The surface to be covered is a stretch of helix bearing an asparagine, a tryptophan and several charged side chains, bordered by loops, one of them rich in small residues. It belongs to the target, a bacterial winged helix-turn-helix domain-containing protein.

The target sequence, which may be just one domain of that protein, is: MAVPTYDLFIEPVLRYLAAHPEGVSAKDAHEAAADVLCVSDEDRQELLPSGAQLIYKNRAGWAHDRLKRAGLSSSPRRGTWKILRRDLIL

The starting design is a minibinder of 94 residues: SDEEKIKKIIELLEIIVKVIASNDELGDDKKDELNAILQLTKSKLIKKPDVEKNKKAILAALEALQDFKEHAPLSADEKKIIEENIAAIRKLIQ

A model of the two together, with the target as the first chain:
């Protein structure tokens, strides 16, 4: 089974940030989104062809970048993701 | 001529670092991620100026650049620079 495309990571990341408005670690957001998308432990070990990066973390990271560009989230410091537009979830 | 190829690869990677640093739309997290990958690759190339011994690291850097070209909020000019540098690096490691 393959890791979902990054567009499918957008909503799970957004909802996790909304549930934790104080901010979360990027690592916790990766895991939460993968949990929602039912990414198996085996698939979470799948690397990009180069072996340099885990696919699910790469896709969650791009999902968050899209949320930031949309004005829905921020990175107040390195490795921390935080919601800006919580009203979209409520 | 591996040393010449390695010097050129480093030069091409540094051009991309400058392009990414000047992009105002890309988030700092993604800029830091790419810069960390490219600096690690540069460090390996300096330590061991051998194309074949570094081929895995160079291919990882190219993959990261392709990933950024596909997903990052880049202008057409920025995408063209990255695409040209990817092609040049691929040619050097063939």

Every structure and every verdict on binding here comes from computation, and none from experiment. Each mutant carries one replacement in the binder and is compared with the incumbent, the best design up to that point.

What happens when F68->K puts a positive charge in place of an aromatic ring in the binder's third helix? The model cannot place the starting design reliably on the target, so F68 has no known partners. Computed binding goes down. The mutant has no dependable placement either, so contacts cannot explain the loss.

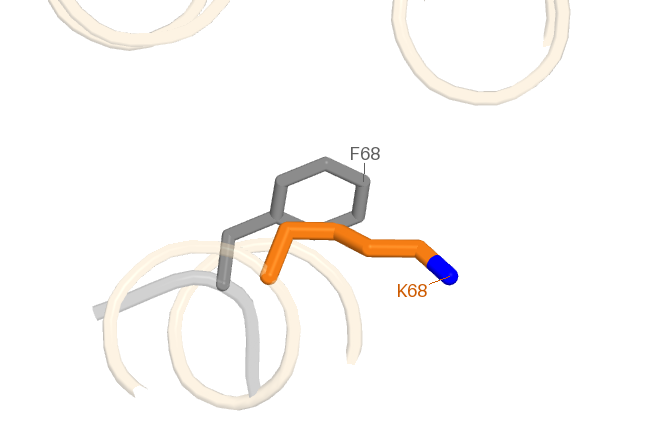
Close-up of F68->K with the old binder laid onto the new pose, the old side chain gray and the new one orange; target residues, blue when shown, are too distant to be drawn. Here and below, any dashes link polar atoms that lie close in one sampled model; the text follows the consensus of the predictions, so the two can differ.

How does the opposite charge fare, with F68->D replacing the same unplaced ring? This mutant is also a poorer predicted binder, and its position remains uncertain. Since both charges lose ground, position 68 may prefer a hydrophobic or aromatic side chain.

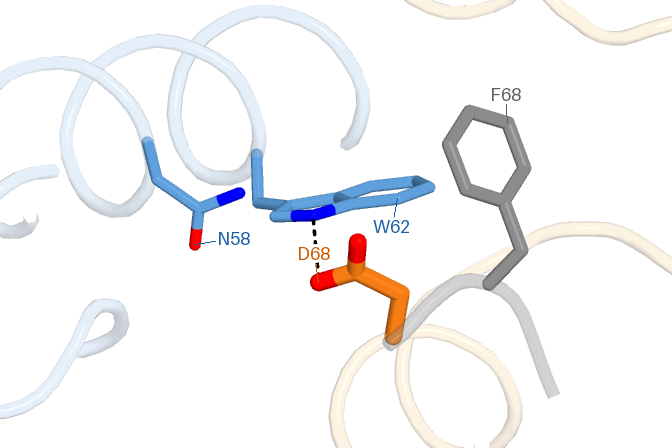
F68->D is shown with target residues N58 and W62.

What about D67->P next door, where the aspartate has no assignable contacts? Computed binding stays about level, and the incumbent is kept. Proline usually strains a helix, but with neither design docked convincingly, there may be little interface to spoil.

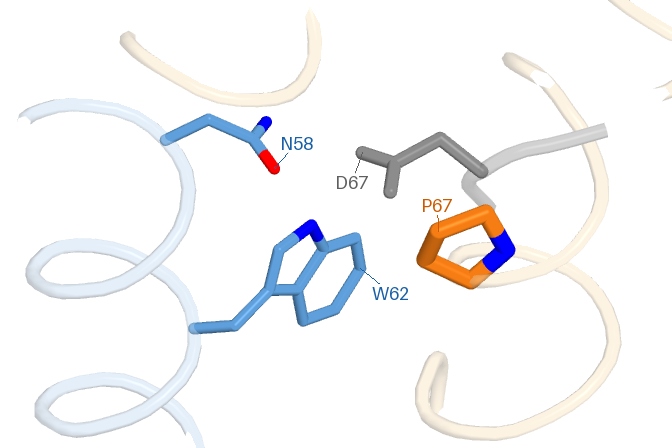
D67->P appears beside the target's N58 and W62.

What does a large ring do in the second helix, where E33->W replaces a glutamate whose partners are unresolved? The mutant is roughly equal by the score and is set aside. Tryptophan offers plenty of surface to bury, yet no definite binding arrangement emerges.

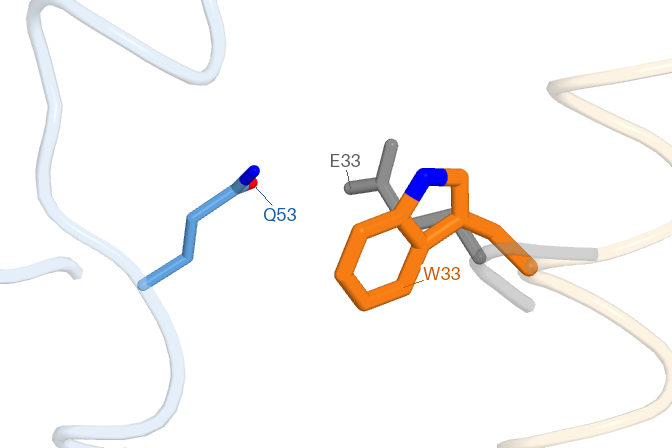
E33->W is drawn with target residue Q53.

How does that same exchange play out in the third helix, as E63->W, again with no established contact to give up? The mutant is about as likely to bind, by the model, as the incumbent, which stays. Its docking is still too uncertain to interpret.

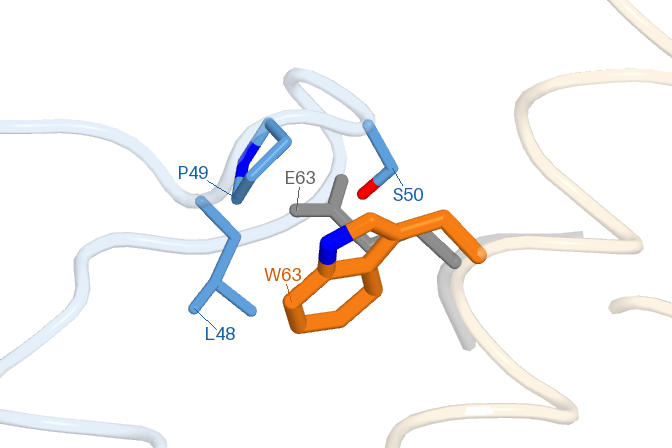
E63->W is shown with the target's L48, P49 and S50.

And if that glutamate, its partners unknown, is instead shortened by E63->D? Computed binding hardly moves, and the replacement is dropped. Neither a larger nor a smaller side chain at this position has settled the binder onto the target.

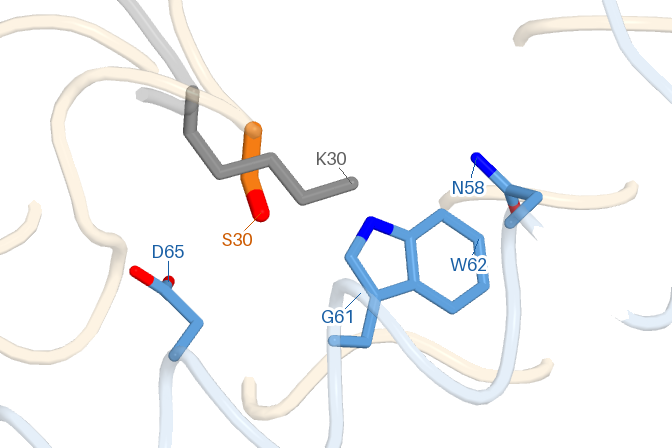
E63->D appears with target residues L48, P49 and S50.

What follows when K30->S trims a second-helix lysine, with no reliable contacts, to a small polar residue? The mutant is inferior by the score. It loses both reach and positive charge, but without a trustworthy complex there is no telling which matters.

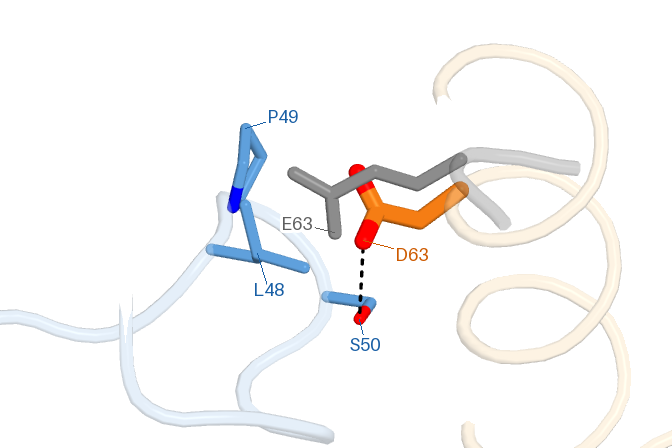
K30->S is drawn with the target's N58, G61, W62 and D65.

Suppose that unplaced lysine becomes bulky and hydrophobic, through K30->F? Computed binding goes down, and the placement stays unclear. As neither serine nor phenylalanine stands in for it, lysine may contribute through its charged tip or its long, flexible chain.

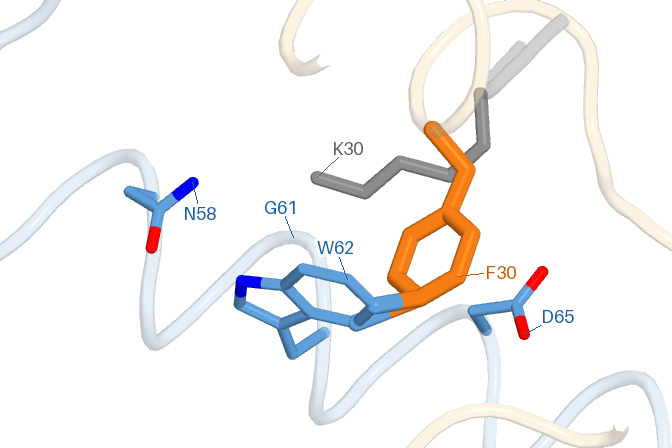
K30->F is shown alongside target residues N58, G61, W62 and D65.

What does phenylalanine do in a binder loop, where P73->F removes a proline with no defined partner? The two designs are comparable predicted binders, so the proline stays. A freer backbone and an added ring produce no clear docking.

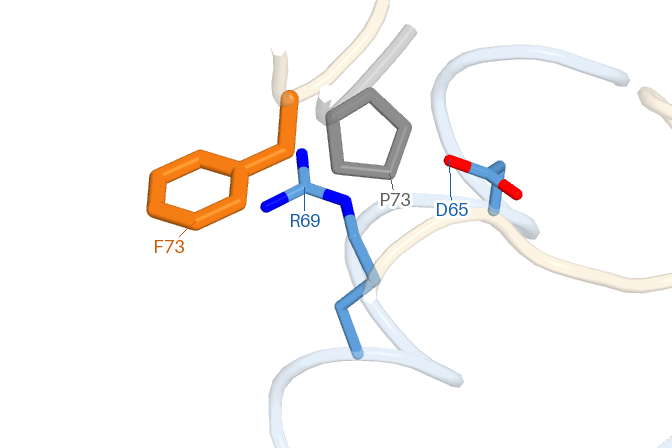
P73->F appears with the target's D65 and R69.

How about D29->L, which makes a second-helix aspartate of undetermined contacts hydrophobic? The mutant is less likely to bind, by the model. No dependable interface is available to explain this, although aspartate often stabilizes the first turn of a helix and might do so here.

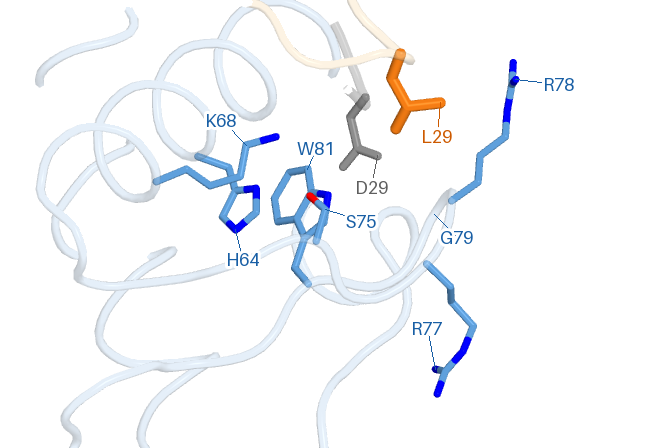
D29->L is drawn with target residues including K68, R78 and W81.

What comes of lengthening an acid by one methylene group, with D32->E in the second helix, where contacts are likewise undefined? Computed binding is essentially unchanged, and the starting design remains the incumbent. The extra reach yields no settled complex.

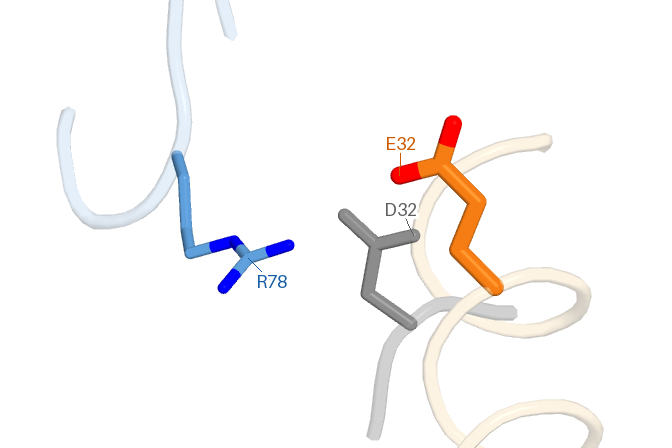
D32->E is shown with the target's R78.

What comes of the same lengthening in the third helix, with D67->E, at another aspartate lacking known partners? Computed binding goes up sharply, and this mutant becomes the incumbent. The model now places the binder with confidence: E67 hydrogen-bonds to the target's N58 and W62 and also lies against W62. Since the charge is unchanged, the likely gain is reach, with the longer chain bringing its carboxylate to both hydrogen-bond donors while its methylene groups meet the ring.

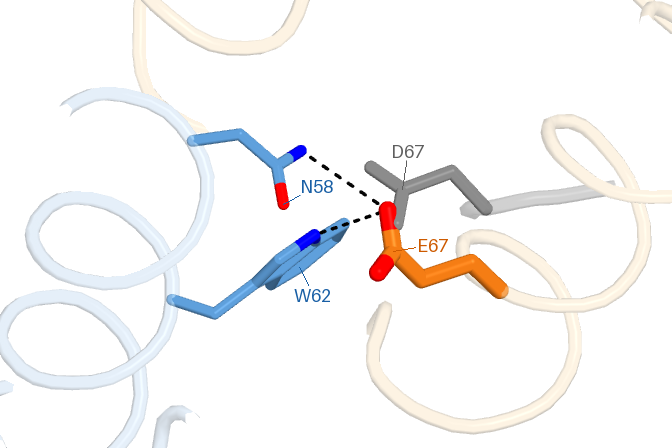
D67->E appears beside target residues N58 and W62.

What is the effect of A60->G, which removes a third-helix methyl group resting on the target's P49? The mutant is a far poorer predicted binder. It no longer has a dependable position on the target. Glycine both removes a small hydrophobic contact and tends to loosen helices, and either effect could be responsible.

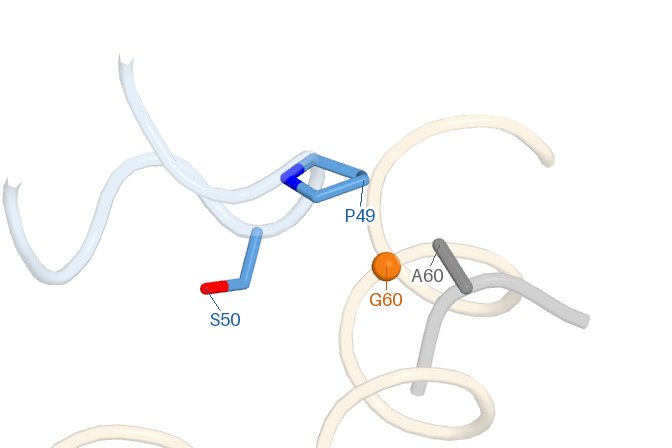
A60->G is drawn with the target's P49 and S50.

How does threonine serve in E67->T, replacing the glutamate that hydrogen-bonds to the target's N58 and W62? The mutant is inferior by the score, so E67 is retained. T67 still touches W62, but the hydrogen bonds are gone. Together with aspartate and proline, threonine suggests that this position needs a hydrogen-bond acceptor on a sufficiently long arm.

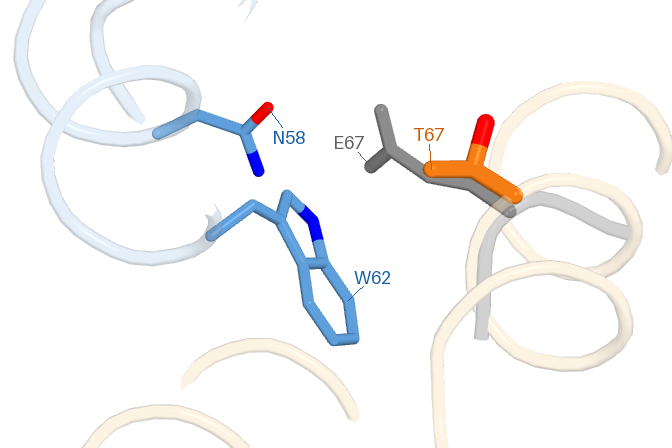
E67->T is shown with target residues N58 and W62.

What happens when I37->V takes one carbon from a second-helix isoleucine that only grazes the target's S50 and A52? The mutant is a better predicted binder and takes over as the incumbent, carrying E67 with it. V37 sits against A52. The smaller branched side chain probably fits more neatly against this loop of small residues while keeping the contact hydrophobic.

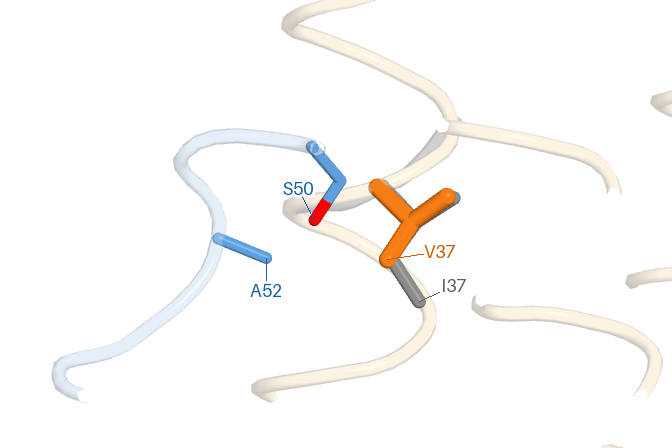
I37->V appears with the target's S50 and A52.

One helical turn along, what does L40->D do where leucine lies against the target's G51? Computed binding goes down steeply, and the model loses its clear placement of the binder. Glycine leaves a flat patch of backbone that leucine can cover. An aspartate there would presumably have to shed water with no positive charge to compensate.

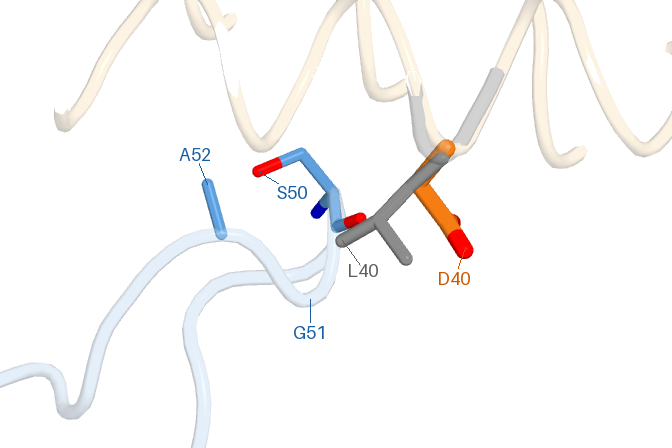
L40->D, with the mutant laid onto the earlier design's pose, is drawn with target residues S50, G51 and A52.

What about I20->L in the first helix, at an isoleucine that makes no consistent contact with the target? The mutant is about even by the score, and the incumbent stands. Leucine finds no regular partner on the target either, so this looks like a tolerated exchange of similar side chains outside the interface.

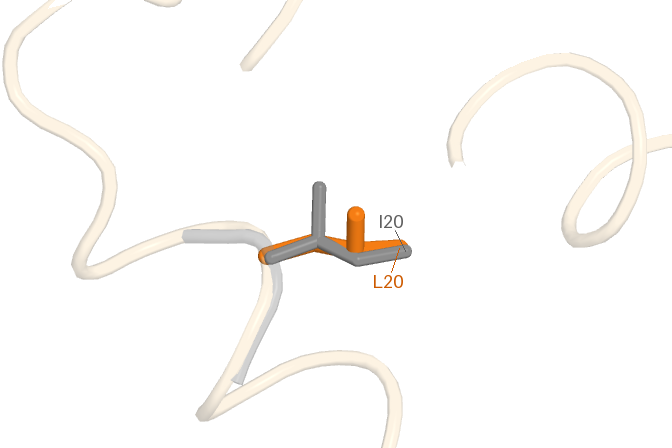
I20->L is shown with no target residue near enough to be drawn.

How does F68->M fare, now that the binder's phenylalanine is seen resting against the target's W62? The mutant is much less likely to bind, by the model. M68 only brushes W62, and although the binder's A72 now meets that ring, its D28, E33 and A36 lose their packing against the target's R78, N58 and A52, respectively. Given the earlier losses with lysine and aspartate, hydrophobicity alone seems insufficient: a rigid aromatic ring may hold the wider interface in register.

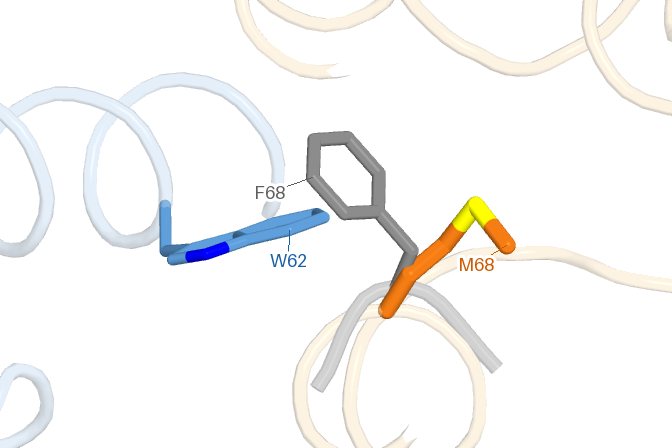
F68->M appears beside the target's W62.

What results from A72->F, which puts a ring on a loop alanine that lightly touches the target's W62? The mutant is far inferior by the score. F72 does press against W62, and the binder's V37 gains contact with the target's S50. However, binder residues L26, D28 and A36 come away from the target's W62, R78 and A52, respectively. The added bulk probably shifts the binder, so that the new contacts cost more than they return.

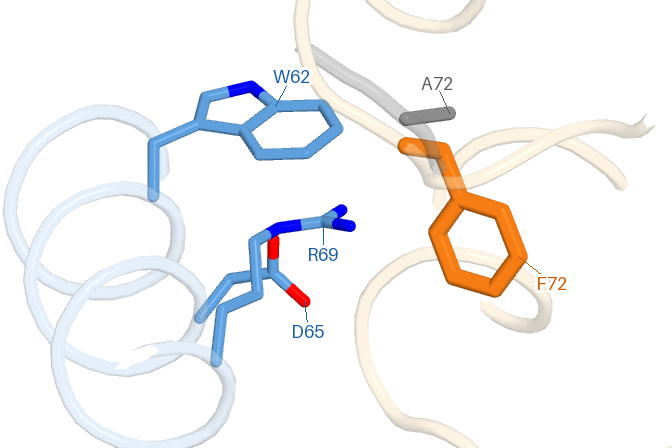
A72->F is drawn with target residues W62, D65 and R69.

The best design overall carries D67->E and I37->V, and is a far better predicted binder than the start, with a confidently modelled interface. Its sequence is: SDEEKIKKIIELLEIIVKVIASNDELGDDKKDELNAVLQLTKSKLIKKPDVEKNKKAILAALEALQEFKEHAPLSADEKKIIEENIAAIRKLIQ

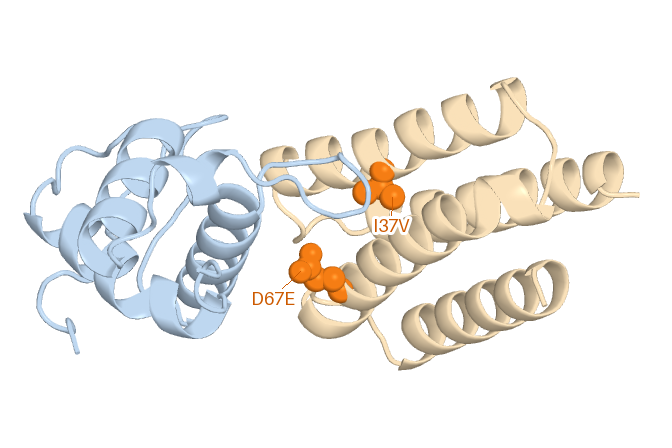
The whole final complex shows the target in pale blue and the binder in pale orange, with the side chains changed by D67->E and I37->V as orange spheres.

What, then, does this target want from a binder? The predictions favor an interface centered on the target's W62 and N58. Binder position 67 does best with glutamate, long enough to hydrogen-bond to both, and position 68 with phenylalanine against the tryptophan. Lysine is preferred at position 30, where in the final model it lies along the target's G61 and W62 and hydrogen-bonds to the backbone of N58. The binder's L26 and H71 complete the packing around W62.

Along the target loop from P49 to A52, the predictions favor closely fitted nonpolar side chains: the binder's A60 on P49, L40 on G51, and A36 and V37 on A52. Elsewhere, the binder's D32 forms a salt bridge with the target's R78, which D28 also touches, and its E33 hydrogen-bonds to N58. The binder's H71 and P73 meet the target's R69, with H71 also against Y6. These further contacts appear in the final model, but no mutant establishes their individual worth.

The predictions weigh against charge at binder positions 40 and 68, glycine at 60, leucine at 29, a short side chain at 67, a flexible substitute for the ring at 68, and a bulky ring at 72. On this surface they reward exact reach and fit, down to a single carbon, more than added bulk.